Nanobody design against a Ktedonobacter DUF4037 domain-containing protein

This mostly helical site posed a problem of mixed chemistry: a binder had to cover aromatic and aliphatic side chains while accommodating the glutamates and arginines around them. The target was a DUF4037 domain-containing protein from an unclassified Ktedonobacter. All structures and outcomes here were computed, with no assay behind them.

Target sequence: MIHQWQQQAHLYPDALSVAVINRHALIDHFWRWEMLLHRQQNLMLLYHTFSQVQMKVLHVLLGINHVYFFGFKWLDVVEHRLSIAPAGLSDRLRQVYQTEPVAGAQQLAALVEETYDLVEQHVPGVDVDRLRRIFRYRRPSWEQSPPV

Starting nanobody: DVQLVESGGGLVQPGGSLRLSCAASGRTFRYYSMGWFRQAPGKAREFVVAIDTDDNTKDAVSLEGRFTISRDNAKNTVYLQINSLRPEDTAVYYCASAVLWFKGYLYQPDTWLYWGQGTLVTVSS

Backbone model:
């Protein structure tokens, strides 16, 4: 009984990987970073948006690597267990918040695209093309191109 | 991650033409905007031209359209065609990449993510 529970606690089946990725990989509001920065000058909400996207990236990477999320206090330990990850992940995630916001947004967007590459390479059954379209979709916005 | 390698630099005469290439590695080349910068001796690195993922281009106005960027996604390669070469075009030319196309920041090198090693173009009579 207890031995079977311990074995089940170590298991991370492929179906769970697909489910975790499908749950977390959708990023549909990142394009608002430009408005939050330049028009609203709302840095708190800007960095909250960055943090939300960063957490989605981390959950997807956990799914790719078959690693359970144990909460924020274990994050540095978890990152050492991500053998399938964008190069320089930890430093690049830190750089998002340590550089000018435009450069931070570039870095975070690159991490998203590289994470989608890894999903495409390692996790069949996820519609990565749809995820990329949604991530790159700019909603038609009267605020970006107001009528003349 | 993306690795960028420039080639095609060399010595050319004023009024000549030169085509630079930038080979990109990595699976996501088609999802990156690409650009060219240059750095003359003793000067800051300056923006030359960029192309986004939809083939929209932006060039530095001071270069008077003599610099044309193009991309070939099948070959993961970006090209810079330089026409009517002048001695002041002498510089190291750098290929760069970015994910986001933000027109107001194209001129700022620190908003570009990945850089090649550069290729030297020398224009002398």
């Amino acid at each position: 009984m207890i031995h079977q529970w311990q074995q089940q606690a170590h298991l991370y089946p492929d179906a769970l990987s697909v489910a975790v990725i499908n749950r977390h990989a959708l990023i549909d509001h990142f394009w608002r970073w430009e408005m939050l920065l330049h028009r609203q000058q709302n840095l708190m909400l800007l960095y909250h948006t960055f943090s939300q996207v960063q957490m989605k990236v981390l959950h997807v990477l956990l799914g790719i690597n078959h690693v359970y999320f144990f909460g924020f206090k274990w994050l540095d330990v978890v990152e050492h267990r991500l053998s399938i990850a964008p190069a320089g992940l930890s430093d690049r995630l830190r750089q998002v918040y340590q550089t000018e916001p435009v450069a931070g947004a570039q870095q975070l967007a690159a991490l998203v695209e590289e994470t989608y590459d890894l999903v495409e390479q390692h996790v069949p059954g996820v519609d990565v093309d749809r995820l990329r379209r949604i991530f790159r979709y700019r909603r038609p916005s009267w605020e970006q191109s107001p009528p003349v | 991650d993306v690795q960028l390698v420039e080639s095609g630099g060399g010595l050319v005469q004023p009024g000549g033409s030169l085509r630079l290439s930038c080979a990109a590695s990595g699976r996501t080349f088609r999802y990156y905007s690409m650009g060219w910068f240059r750095q003359a001796p003793g000067k800051a690195r300056e923006f030359v031209v960029a192309i986004d993922t939809d083939d929209n281009t932006k060039d530095a106005v001071s270069l008077e359209g003599r610099f044309t960027i193009s991309r070939d996604n099948a070959k993961n390669t970006v090209y810079l065609q330089i026409n009517s070469l002048r001695p002041e075009d002498t510089a190291v030319y750098y290929c760069a990449s970015a994910v986001l196309w933000f027109k107001g920041y194209l001129y700022q090198p620190d908003t570009w993510l990945y850089w090649g090693q550069g290729t030297l173009v020398t224009v002398s009579s």

Numbering is sequential along each chain, not an antibody scheme. Mutated positions belong to the binder, and their contact partners to the target. The starting nanobody was the first lead.

The first design combined V to I at position 99 with Y to F at position 105, both in CDR3. V99 lay against A109 and A110, its backbone hydrogen bonded to Q106, while Y105 touched V102 and hydrogen bonded to H38. Estimated affinity fell far below the current lead's. No reliable pose emerged to separate the mutations' effects.

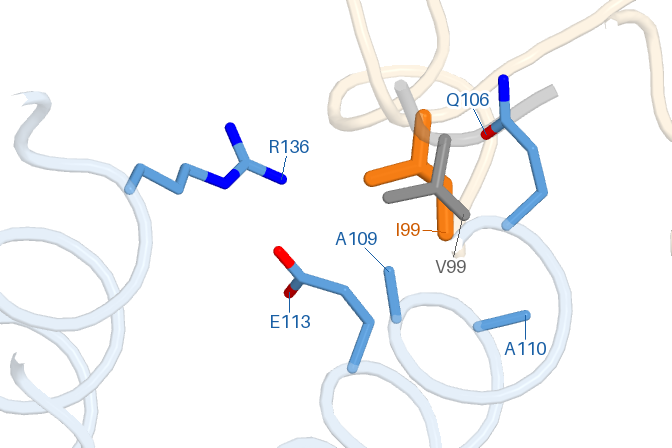
V to I at position 99 near target Q106, A109 and A110, with the old side chain gray, the new one orange and target residues blue. The close-ups each come from a single predicted structure, whose polar contacts are dashed; some don't hold up in repeat predictions, and the text doesn't count them.

Next came T to N at position 28 and L to Q at position 100. T28, in CDR1, rested on D117, and L100 sat among F30, W33, A105, Q106 and A109. This design was predicted to rank far below the current lead as a binder. Its pose was uncertain, but a polar amide may suit that hydrophobic patch poorly.

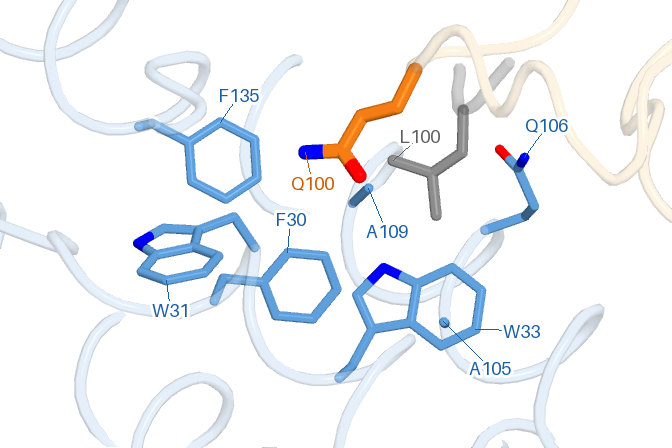
L to Q at position 100 near target F30, W33 and A109.

L to S at position 100 was paired with D to Y at position 110, replacing the same leucine and an aspartate that grazed A103. The variant was predicted to bind less favorably than the current lead. No dependable pose was found, though serine would presumably leave the patch underfilled.

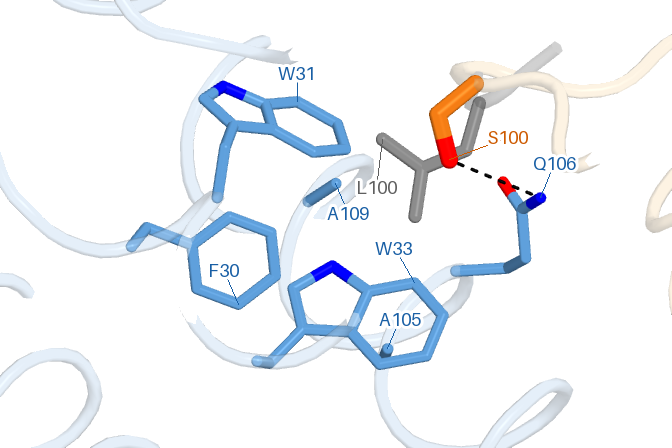
L to S at position 100 near target F30, W33 and A105.

V to I at position 99 was then tried alone, against A109 and A110. It was predicted to bind worse, again without a trustworthy pose. There may be little room for an extra carbon against these helical alanines.

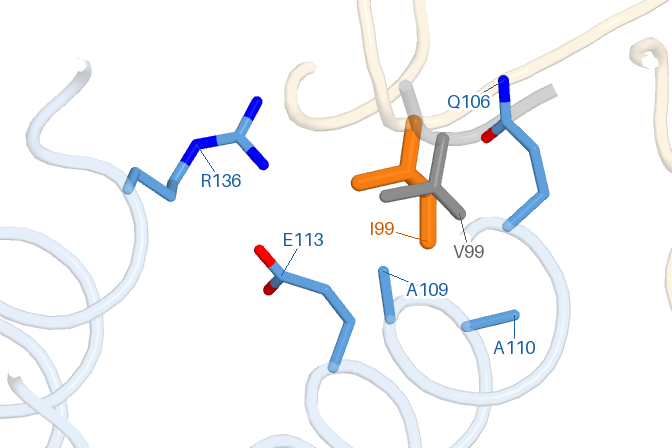
V to I at position 99 near target Q106, A109 and A110.

Y to R at position 31 replaced a CDR1 tyrosine lying on E113, R132 and R136. The variant was expected to be about as good a binder as the current lead. Arginine kept a backbone hydrogen bond to R136 and formed salt bridges with D117 and E120, but its closeness to the positive R132 may have offset them.

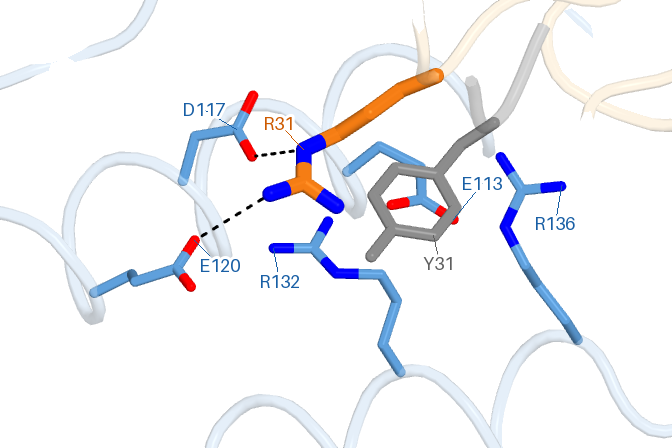
Y to R at position 31 near target D117, E120 and R132.

V to N at position 99 and L to I at position 100 changed the neighbors covering A109, A110, F30 and W33. Estimated affinity was far lower than the current lead's. The pose was unresolved, and either the added polarity or the altered branching could have been responsible.

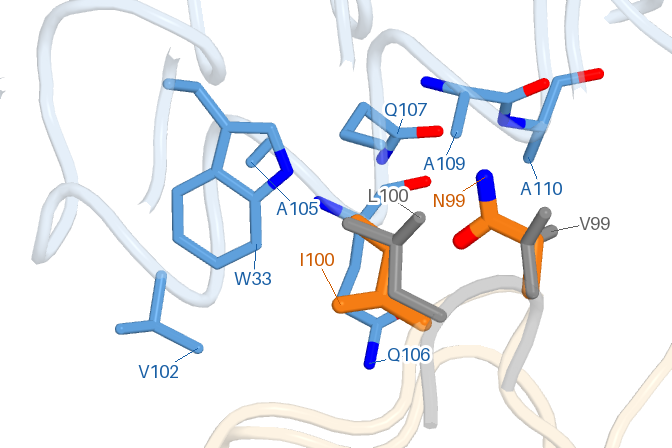
V to N at position 99 and L to I at position 100, laid onto the earlier pose near target W33, Q106 and A109.

T to A at position 111 shortened a residue that touched V102 and hydrogen bonded to Q106 through its backbone. The design was predicted to rank alongside the current lead as a binder. Alanine lost the V102 contact but kept the hydrogen bond, suggesting that the side chain contributed little.

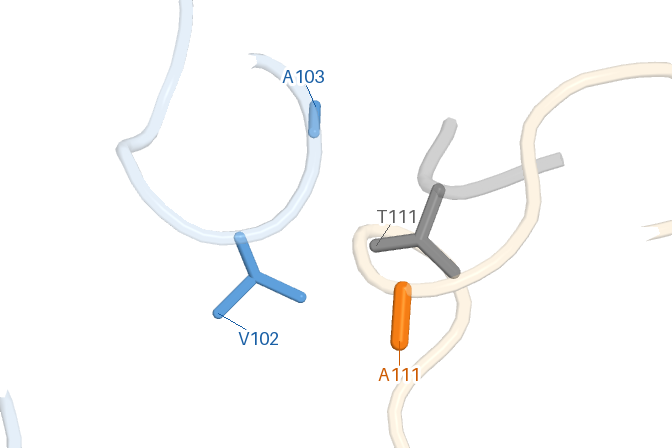
T to A at position 111 near target V102 and A103.

Y to E at position 32 accompanied L to Q at position 100. Y32 only brushed A110 and E114, while L100 covered the F30 patch. The modelled binding was far less favorable, with no credible pose. Glutamine might again have mismatched the patch, or the new glutamate might have repelled E114.

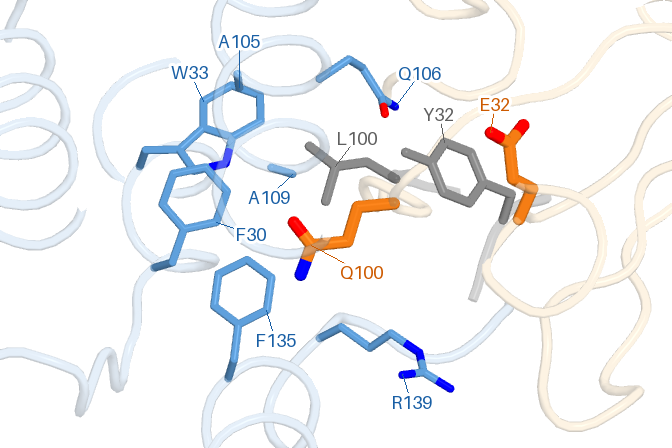
Y to E at position 32 and L to Q at position 100, with target F30, W33 and A109.

T to G at position 111 removed the side chain touching V102 altogether. The variant was predicted to bind about as well as the current lead. The hydrogen bond to Q106 survived, consistent with a mainly backbone role.

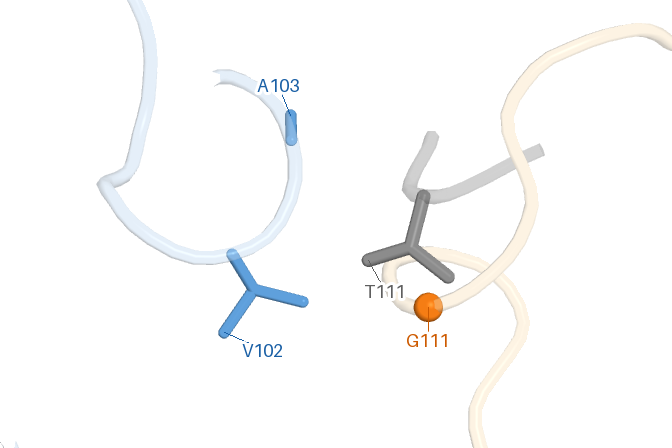
T to G at position 111 near target V102 and A103.

Y to R at position 31 returned with D to S at position 110, replacing the tyrosine on E113, R132 and R136 and the aspartate beside A103. This design was expected to be the stronger binder and became the current lead. The pose shifted, R31 bridged to D117 and E120, and S110 hydrogen bonded to E100. Since arginine alone had been neutral, the gain plausibly came from removing a negative charge near E100, alone or together with R31.

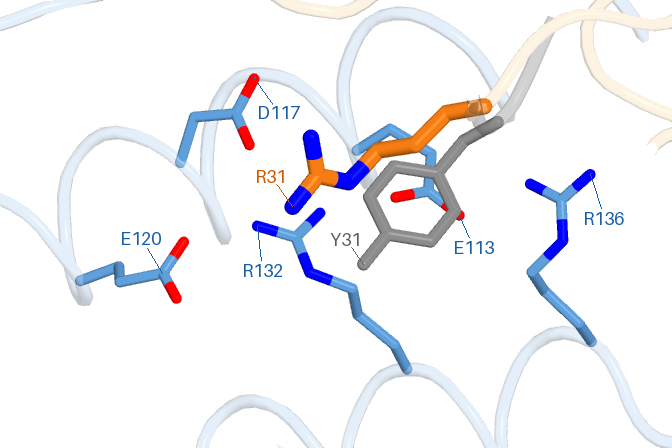
Y to R at position 31 near target D117, E120 and R132.

F to L at position 102 came with L to F at position 113. F102 now lay on W33, A105 and Q106, and L113 on Q106 and Q107. Estimated affinity dropped far below the current lead's. L102 retained only W33, while F113 kept the same partners. Lost aromatic coverage was a likely cause, although neither mutation was tested alone.

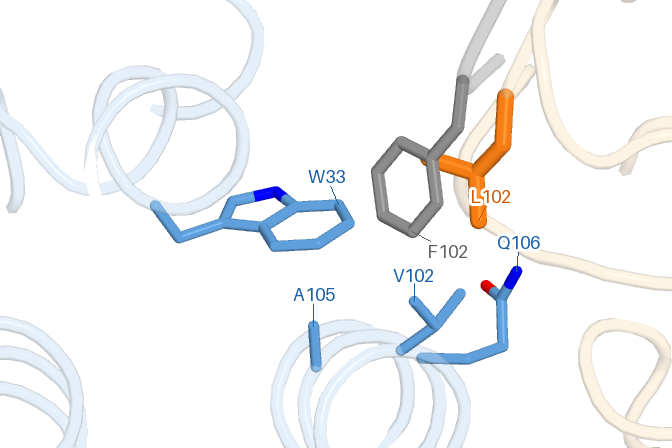
F to L at position 102 near target W33, A105 and Q106.

N to E at position 56, in CDR2, and G to D at position 104 altered residues with no persistent target contact. The design was predicted to rank above the current lead as a binder, and replaced it. E56 approached R138, and D104 made a backbone hydrogen bond to E34 despite their like charges. Binder D52 also gained a salt bridge to R138, and binder F102 reached L37, while R31 lost its bridge to E120. Better charge pairing or a reseated CDR3 could explain the gain.

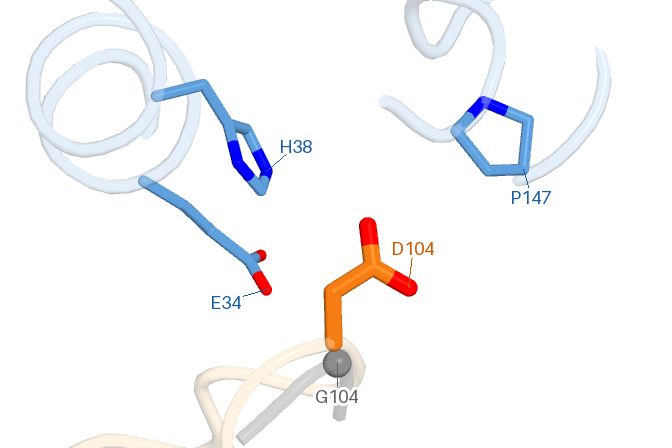
G to D at position 104 near target E34 and H38.

A to G at position 98 trimmed a residue that scarcely met Q106. The variant's modelled binding was far less favorable than the current lead's. Glycine still grazed Q106, but binder V99 lost a backbone hydrogen bond to R136, and binder F102 left L37 and A105. The methyl group may have helped hold CDR3 in shape.

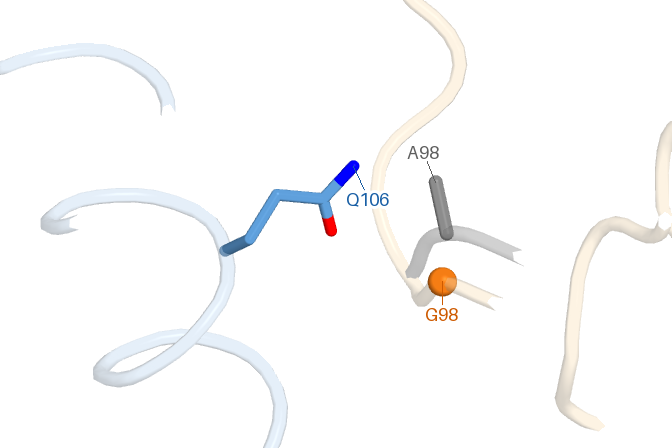
A to G at position 98 near target Q106.

Y to F at position 105 removed the hydroxyl from a ring that lay on E34, L37, H38 and V102 and hydrogen bonded to the backbone of L37 and H38. The variant was predicted to bind better and became the current lead. Phenylalanine kept the packing, while binder L100 gained F135, F102 gained F30, and D104 hydrogen bonded to H38. The loop may have settled more closely without the hydroxyl. In the first design, this mutation and isoleucine 99 together had fared worse than isoleucine 99 alone, so its benefit may depend on the surrounding sequence.

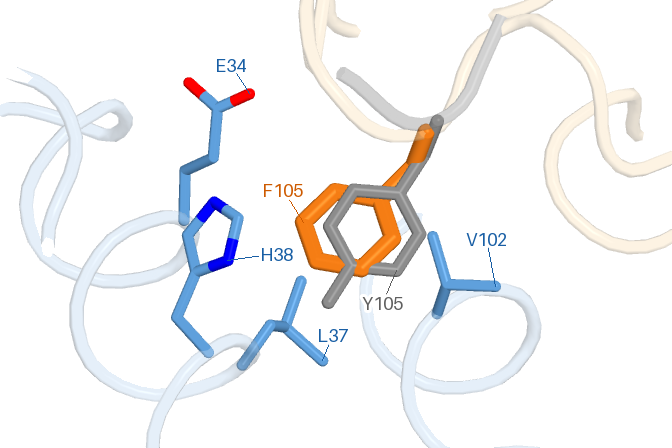
Y to F at position 105 near target E34, L37, H38 and V102.

F to G at position 105 and S to P at position 110 removed that ring and the hydroxyl bonded to E100. The design was expected to be a far weaker binder than the current lead. G105 made no lasting contact, while P110 still touched E100. Uncovering L37, H38 and V102 seemed the likelier cost.

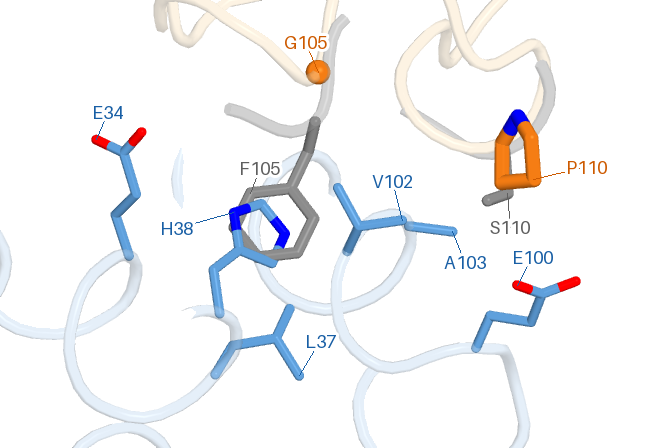
F to G at position 105 and S to P at position 110 near target L37, H38, E100 and V102.

L to V at position 100 was combined with S to P at position 110. L100 touched F30, W33, A109 and F135, and S110 bonded to E100. Estimated affinity stayed close to the current lead's. Valine lost only W33, and proline rested on E100 without the hydrogen bond. That bond thus appeared dispensable, further implicating the missing ring in the preceding design.

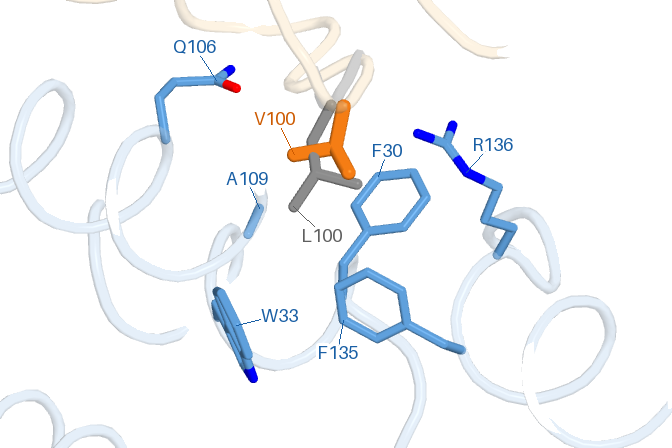
L to V at position 100 near target F30, W33, A109 and F135.

R to Q at position 31 and F to L at position 105 replaced the arginine bridging to D117 and the ring against H38. The design was predicted to rank below the current lead as a binder. Q31 kept only the backbone bond to R136, L105 touched only L37, and binder D104 lost H38. Either the lost salt bridge or the reduced packing could account for this.

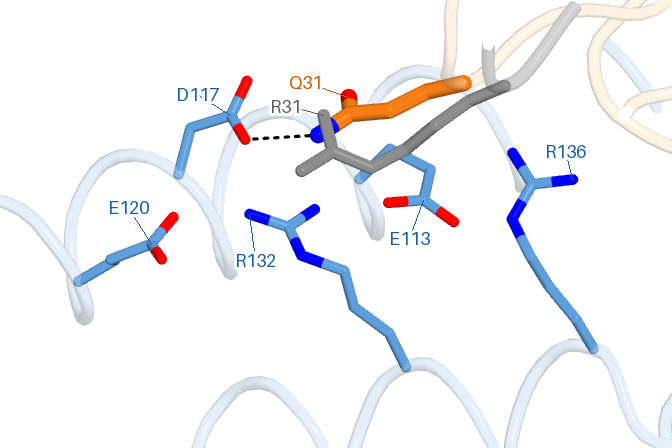
R to Q at position 31 near target D117, R132 and R136.

The best design carried Y to R at position 31, N to E at position 56, G to D at position 104, Y to F at position 105 and D to S at position 110. It was predicted to bind far better than the start, with a confidently modelled interface.

Final nanobody: DVQLVESGGGLVQPGGSLRLSCAASGRTFRRYSMGWFRQAPGKAREFVVAIDTDDETKDAVSLEGRFTISRDNAKNTVYLQINSLRPEDTAVYYCASAVLWFKDFLYQPSTWLYWGQGTLVTVSS

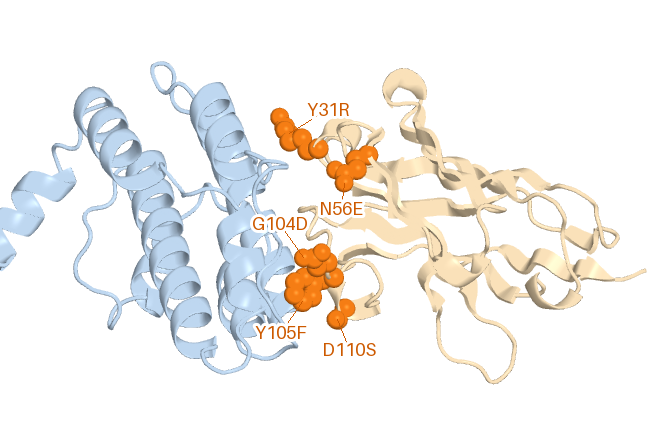
The final complex, with the target pale blue, the binder pale orange and side chains that differ from the start as orange spheres.

Overall, the predictions favored a hydrophobic CDR3 core: valine at binder position 99 against target A109 and A110, leucine or valine at 100 against F30 and F135, and phenylalanines at 102 and 105 covering W33, L37, H38 and V102. Around it, they favored acidic binder residues at 52, 54 and 56 facing R138, aspartate at 104 near H38 and R139, and an uncharged residue at 110 beside E100. Arginine at 31 paired with D117 but gave no gain alone, and position 111 tolerated smaller residues. Glycine at 98 and isoleucine at 99 were disfavored, as were, on the evidence of paired mutations only, polar residues at 99 or 100 and loss of either aromatic ring.